Designing a minibinder against a DUF4406 domain-containing protein

The target, a DUF4406 domain-containing protein from Candidatus Yanofskybacteria: MLKYYSDDNLKHIKKAKDYKELLTIAITVLNVMLCQYPLTPITMVCGPISTGGAGSRSRNLEVFNRAIDRLSAGGLFVFSQMPFEDDMERIYKSDPSLQGLRLLEEFYLPIFETRFIELLCFLPGWTDSIGATWEHQQAERLSIPRIYLSEYYISDL

The starting binder, 64 residues long: MIRISRERNDSGGSVWVVELPEFGITIVVDDDDDDDDDDTVDIPDDEASDLLDLVVLAIRKARS

Folding the sequences together gives this model.
Amino acid sequence: MLKYYSDDNLKHIKKAKDYKELLTIAITVLNVMLCQYPLTPITMVCGPISTGGAGSRSRNLEVFNRAIDRLSAGGLFVFSQMPFEDDMERIYKSDPSLQGLRLLEEFYLPIFETRFIELLCFLPGWTDSIGATWEHQQAERLSIPRIYLSEYYISDL
Amino acid sequence: MIRISRERNDSGGSVWVVELPEFGITIVVDDDDDDDDDDTVDIPDDEASDLLDLVVLAIRKARS
Repeated sequence: MLKYYSDDNLKHIKKAKDYKELLTIAITVLNVMLCQYPLTPITMVCGPISTGGAGSRSRNLEVFNRAIDRLSAGGLFVFSQMPFEDDMERIYKSDPSLQGLRLLEEFYLPIFETRFIELLCFLPGWTDSIGATWEHQQAERLSIPRIYLSEYYISDL
Repeated sequence: MIRISRERNDSGGSVWVVELPEFGITIVVDDDDDDDDDDTVDIPDDEASDLLDLVVLAIRKARS
């Protein structure tokens, strides 16, 4: 999961004060990935992160990590946004005027506009997530192939 | 064999849908071809060795 993140990347993520600083680091990581495997499509995983219902952020992140690990074991080349998630929440909490729309516009939209992400993979329950639904709309707009995971795929083996 | 099938979406375009039931995965690829080809295509999968190979194969066939 942290394979393409240098120690300097991780240090700068922890110090980032806004979403645009996080974006700069994400682009750096994506460029490392493109340099290492230029012919393999990069996949990003989408799904719920924050929840007020029966799930929790901690549980949602666990599902993300298991899905990323299993897709990677199947040979998919996954860009993991998970190293950013705690710091995205820290930035959000430090400025309550920030809304989830700012994260989507200032971090995710520029990433998708690079066209570096060639595959999007949607976890079960993605339709309940405002963020994942927005990412799905970008996939449709940009004609990015969509991979949908069932509960069967996520279950214990 | 992997079977892909064409479906219309709500935006007026169409998509190719690939089911990989052994994995519990569905892949959807936008269809930019409006010719009269069949709405179902079989893809030989005997050279695919992992999930990535199957995904790439399905995408390439849908776009061909």

The site centers on a target strand running from R146 to L149, flanked by loop residues S143 to P145 and S150. Nearby lie the target's helical Y152 and Y153 and its G74 to L76 segment. The binder's third strand pairs with the target through backbone hydrogen bonds from G24, T26 and V28, while the binder's helix reaches from the target's G74 to P145. All structures and binding outcomes here are computer predictions rather than measurements.

1. Bearing F23L, the binder is predicted to bind with about the same strength. In a binder loop, F23 only grazes the target's Y152 and Y153, as does leucine, so the aromatic ring seems to add little. Binder L51 gains contact with target L76, but the starting design stays the best so far.

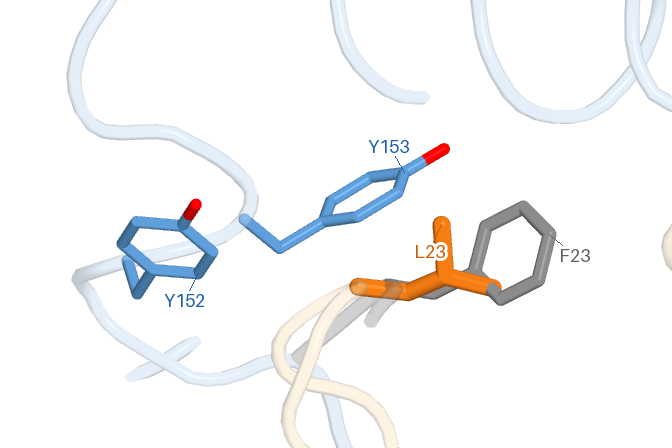
Close-up of F23L with target Y152 and Y153, showing the old side chain in gray, the new one in orange and target residues in blue. The close-ups each come from a single predicted structure, whose polar contacts are dashed; the description keeps to bonds found in a majority of the models.

2. Predicted affinity after T26I+V28W+R63F stands far below that of the best design so far. Originally, binder strand residues T26 and V28 hydrogen-bond to the target's Y148 and R146, both rest against Y148, and binder R63 meets target P145. The mutant has no reliable docked structure. Tryptophan might crowd the paired strands, but the three mutations cannot be separated.

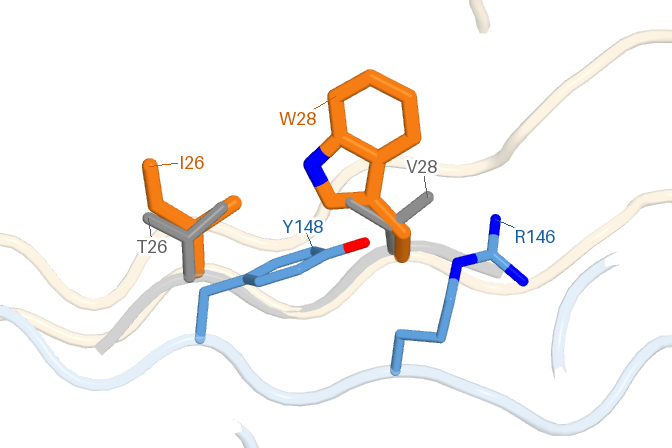
Close-up of V28W and T26I with target R146 and Y148.

3. Computationally, the binder carrying R63M binds less favorably than the best design so far. Near the end of the binder helix, arginine lies against the target's P145, whereas methionine makes no lasting contact. Arginine's reach or charge may matter here, and a new contact between binder L51 and target L76 does not compensate.

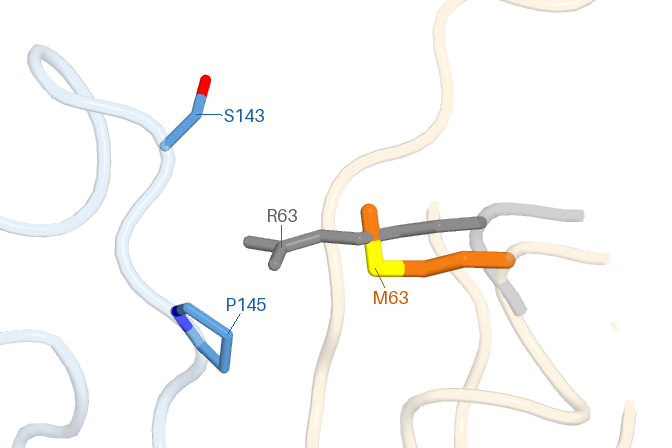
Close-up of R63M with target S143 and P145.

4. I25N is predicted to destabilize the complex severely. From the binder strand, I25 nestles against the target's L149 and Y153; with asparagine, no convincing complex emerges. A polar amide probably pays to shed its water and gains little from this nonpolar patch.

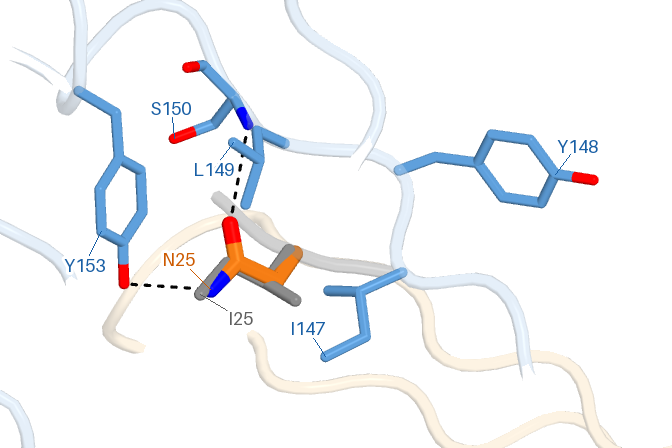
Close-up of I25N with target I147, Y148, L149, S150 and Y153.

5. The modelled interaction of the I25M mutant roughly keeps the strength of the best design so far. Methionine preserves the contacts with target L149 and Y153 and adds I147, suggesting that nonpolar character matters more here than exact shape. Elsewhere, binder L51 gains target L76, but binder I27 loses target I147, and binder D50 and L52 lose their respective packing and hydrogen bond with target G74. Isoleucine stays.

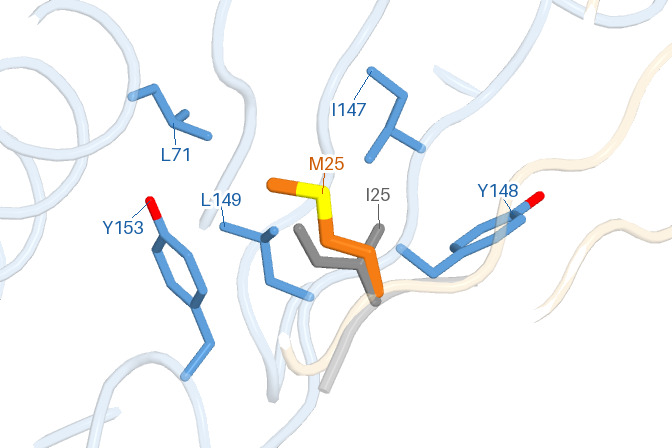
Close-up of I25M with target L71, I147, Y148, L149 and Y153.

6. If the binder acquires I25E+I27L+V55M, the complex is expected to be much less stable. Binder I25 had covered target L149 and Y153, while strand residue I27 and helix residue V55 converged on target I147. The mutant cannot be placed with confidence. A charge at position 25 is a plausible cause, given the asparagine result, but it is not isolated.

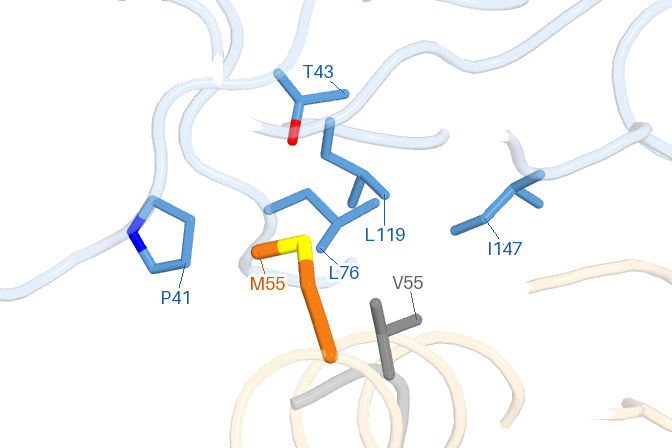
Close-up of V55M with target P41, T43, L76, L119 and I147.

7. Bearing E22V, the binder is predicted to bind more strongly, and this mutant becomes the best design so far. The contacts do not explain why. Glutamate and valine in this binder loop both merely brush target Y152, and the new contact between binder L51 and target L76 also appeared in mutants that brought no gain.

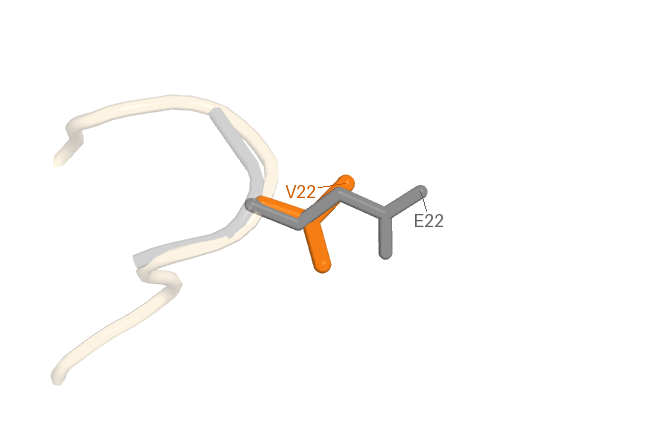
Close-up of E22V, with no target residue near enough to be drawn.

8. Predicted affinity after D50N+L52A+K61A stands above that of the best design so far, and all three mutations are carried forward with E22V. In the loop before the binder helix, N50 rests on target G74 as aspartate did. Within the helix, A52 retains leucine's backbone hydrogen bond to target G74 and its packing against G75 and L76, while position 61 has no persistent contact before or after. Removing charges or adding helix-friendly alanines might help, but no single mutation can be credited.

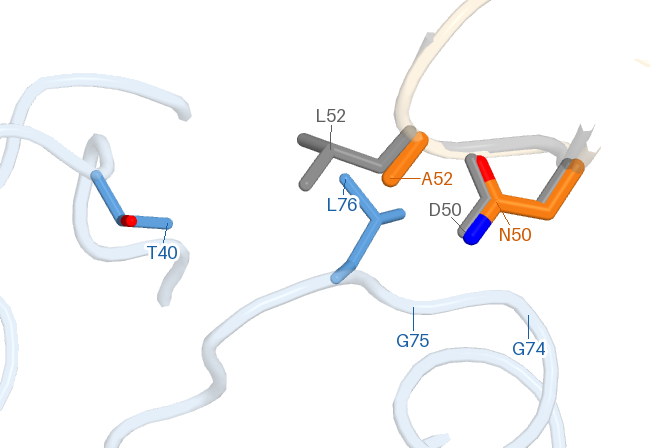
Close-up of L52A and D50N with target T40, G74, G75 and L76.

9. Computationally, the binder carrying D10E binds comparably to the best design so far, which is retained. Neither residue in this binder loop holds a contact with the target, so a slightly longer side chain of the same charge presumably has little to alter.

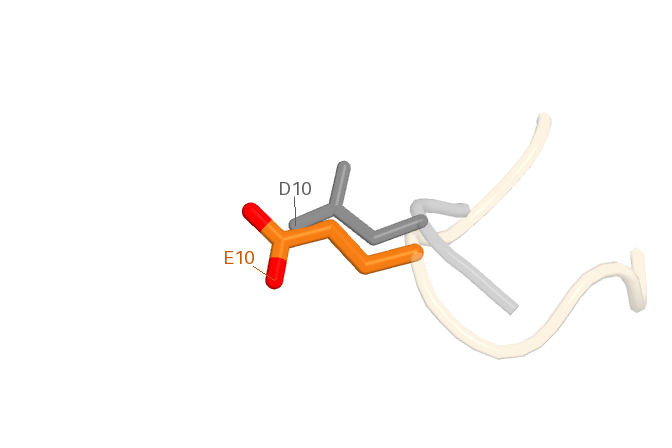
Close-up of D10E, with no target residue close enough to appear.

10. I27L is predicted to leave the stability of the complex about unchanged. Binder I27 sits against target I147, whereas leucine only skims P145, R146 and I147. Binder V55 now meets target L119 and I147, perhaps making up the difference. I27 stays, and this tolerance suggests that I27L alone does not account for mutant 6.

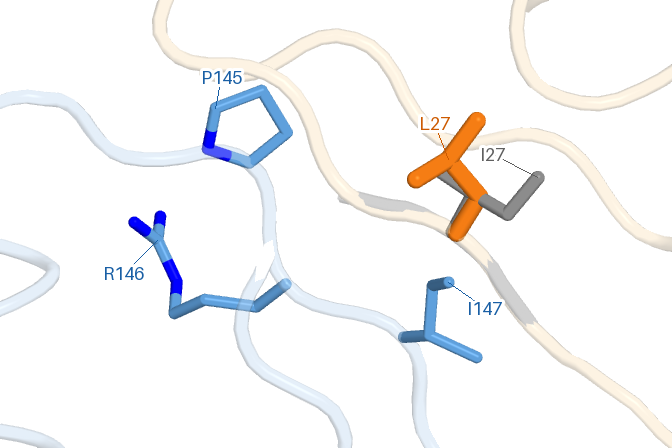
Close-up of I27L with target P145, R146 and I147.

11. The modelled interaction of the A52V mutant loses much strength against the best design so far. Alanine hydrogen-bonds to target G74 and touches G75 and L76, but valine keeps none of this. Binder N50 also loses its packing on G74, L51 its hydrogen bond there, and I25 its contact with target L149. Since the larger leucine fitted earlier, size is an unlikely explanation; valine's branching next to the backbone may suit the start of this helix poorly.

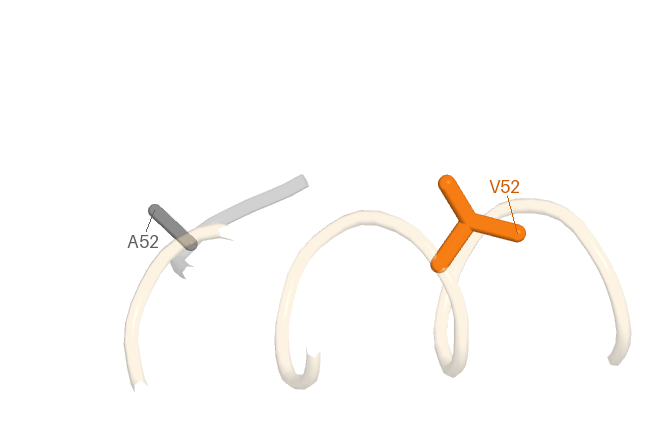
Close-up of A52V, with the old binder laid onto the new pose and no target residue near enough to be drawn.

12. If the binder acquires I25V, the complex is expected to be about as stable as before. The shorter side chain keeps target Y153 but gives up L149, while binder V55 picks up target I147. As with methionine, a nonpolar replacement seems sufficient, though it is not adopted.

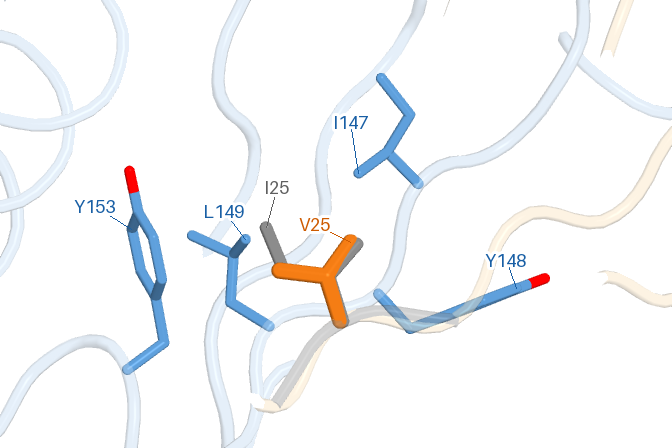
Close-up of I25V with target I147, Y148, L149 and Y153.

13. Bearing I59Y, the binder is predicted to bind far less strongly. From the binder helix, I59 presses on target P145, but tyrosine finds no stable contact. Binder V29 now meets P145, while binder N50 and L51 lose their respective packing and hydrogen bond with target G74. The bulky ring may displace the helix, which would explain losses so far from the mutation.

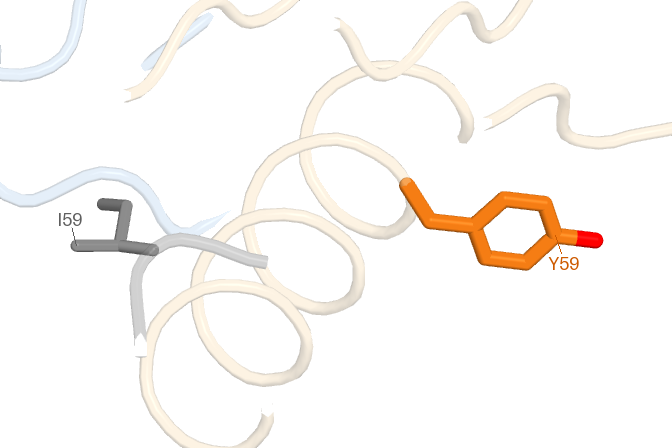
Close-up of I59Y, with the old binder laid onto the new pose and no target residue close enough to appear.

14. Predicted affinity after I27Y stands far below that of the best design so far. Where binder I27 lay against target I147, tyrosine yields no dependable binding arrangement. Because leucine is tolerated, this space probably accepts a medium aliphatic side chain but not a large ring with a polar tip.

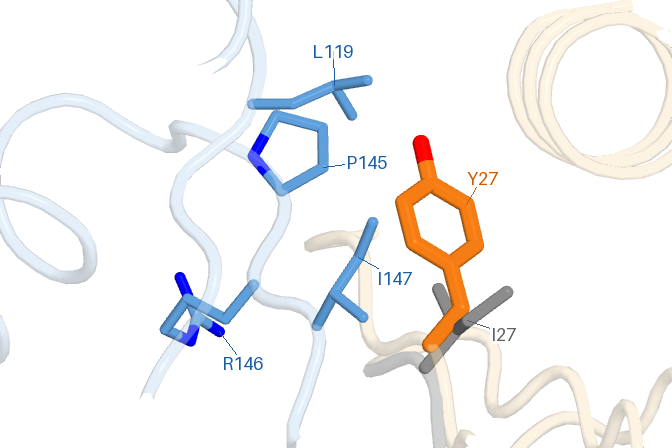
Close-up of I27Y with target L119, P145, R146 and I147.

15. Computationally, the binder carrying V22T+I27E+L51M binds much less favorably than the best design so far. Beforehand, binder V22 grazes target Y152, I27 covers target I147, and L51 hydrogen-bonds to target G74 while fitting against G74, L76 and Y153. Afterward, the binder's placement is uncertain. Burying glutamate beside I147 is a likely cost, although the other mutations may contribute.

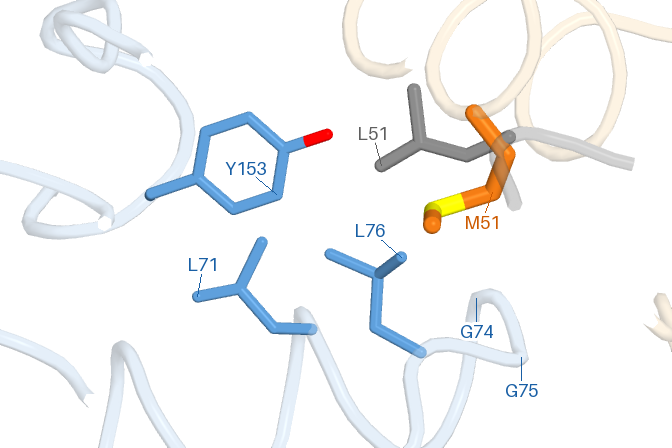
Close-up of L51M with target L71, G74, G75, L76 and Y153.

16. I25V+I27L+D30P is predicted to leave the stability of the complex essentially unchanged, and is not kept. Binder V25 and L27 make the reduced contacts they made singly. On the binder strand, D30 had touched target S143 and formed a salt bridge with R146; proline instead lies along S143, I144 and P145. Binder V28, V29 and V55 gain target R146, P145 and L119 respectively, while binder L51 stops packing against G74. The added packing may offset the losses, or the salt bridge may be worth little.

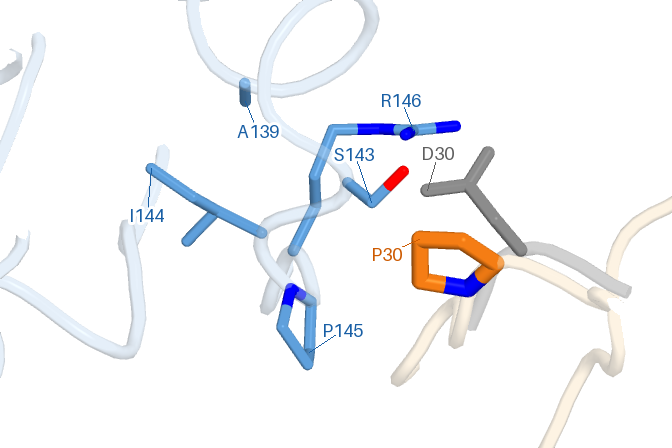
Close-up of D30P with target A139, S143, I144, P145 and R146.

17. The modelled interaction of the V29D+L51K+I59G mutant is far weaker than that of the best design so far. Binder strand residue V29 had brushed target P145, I59 had rested on it, and L51 had lain among target G74, L76 and Y153. No trustworthy docked structure results. Two charges replace nonpolar groups, and glycine removes a side chain and tends to loosen helices, so any of the three could be responsible.

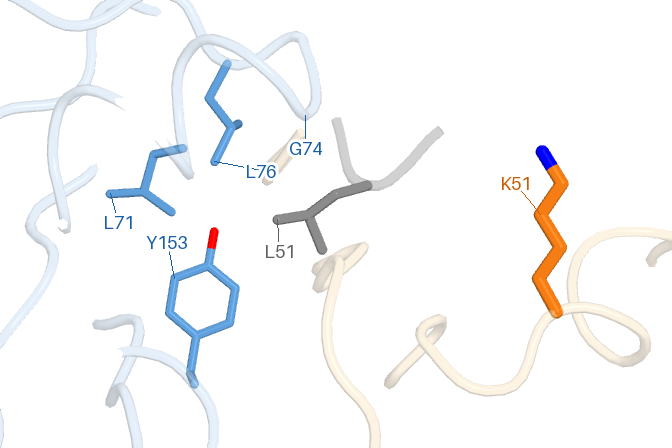
Close-up of L51K laid onto the earlier design's pose, with target L71, G74, L76 and Y153.

18. If the binder acquires D30T, the complex is expected to be about as stable as before. Threonine keeps the contact with target S143 but loses the salt bridge to R146. This single mutation suggests that the charge pair contributes little, perhaps because water competes for both partners. D30 stays.

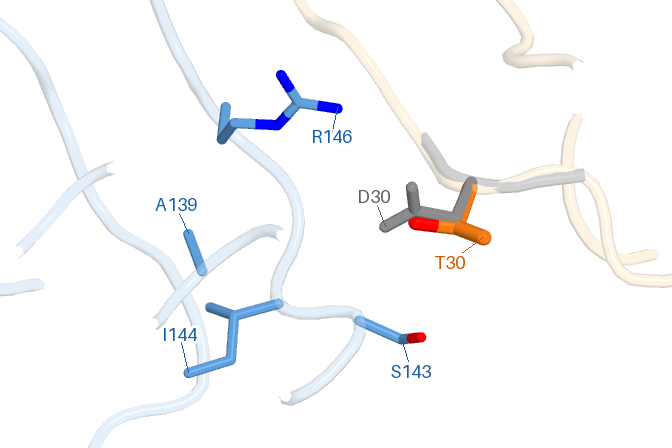
Close-up of D30T with target A139, S143, I144 and R146.

The best design overall is mutant 8, which carries E22V+D50N+L52A+K61A. It has a confidently modelled interface and is predicted to bind better than the starting design.

Its sequence: MIRISRERNDSGGSVWVVELPVFGITIVVDDDDDDDDDDTVDIPDDEASNLADLVVLAIRAARS

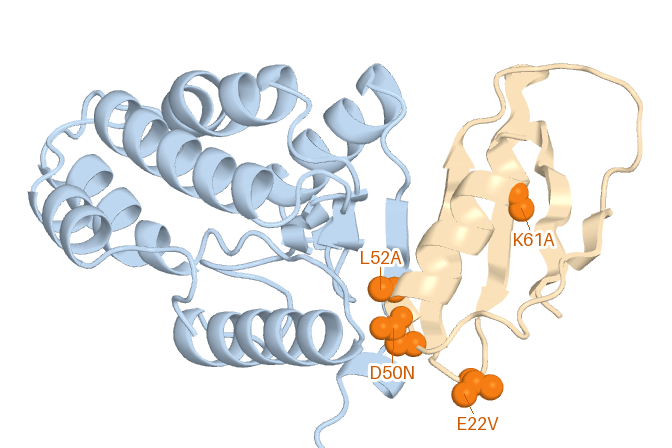
The whole final complex, with the target in pale blue, the binder in pale orange and side chains that differ from the start as orange spheres.

For this target, the predictions favor a binder strand whose G24, T26 and V28 pair with the target's S150, Y148 and R146, and a helix whose positions 51 and 52 hydrogen-bond to target G74. Binder position 25, facing target L149 and Y153, needs a nonpolar side chain such as isoleucine, methionine or valine, and position 27, beside target I147, takes isoleucine or leucine. The favored helix keeps L51 and V55 near target L76, alanine or leucine at 52, and I59 and R63 against target P145. Valine at binder position 22 is preferred to glutamate, and N50, A52 and A61 are favored as a set, while positions 10, 23 and 30 tolerate the changes tried.

The predictions argue against asparagine at binder position 25, tyrosine at 27 or 59, valine at 52 and methionine at 63. Charges at 25, 27, 29 or 51 also look best avoided, although that evidence comes only from combined mutations.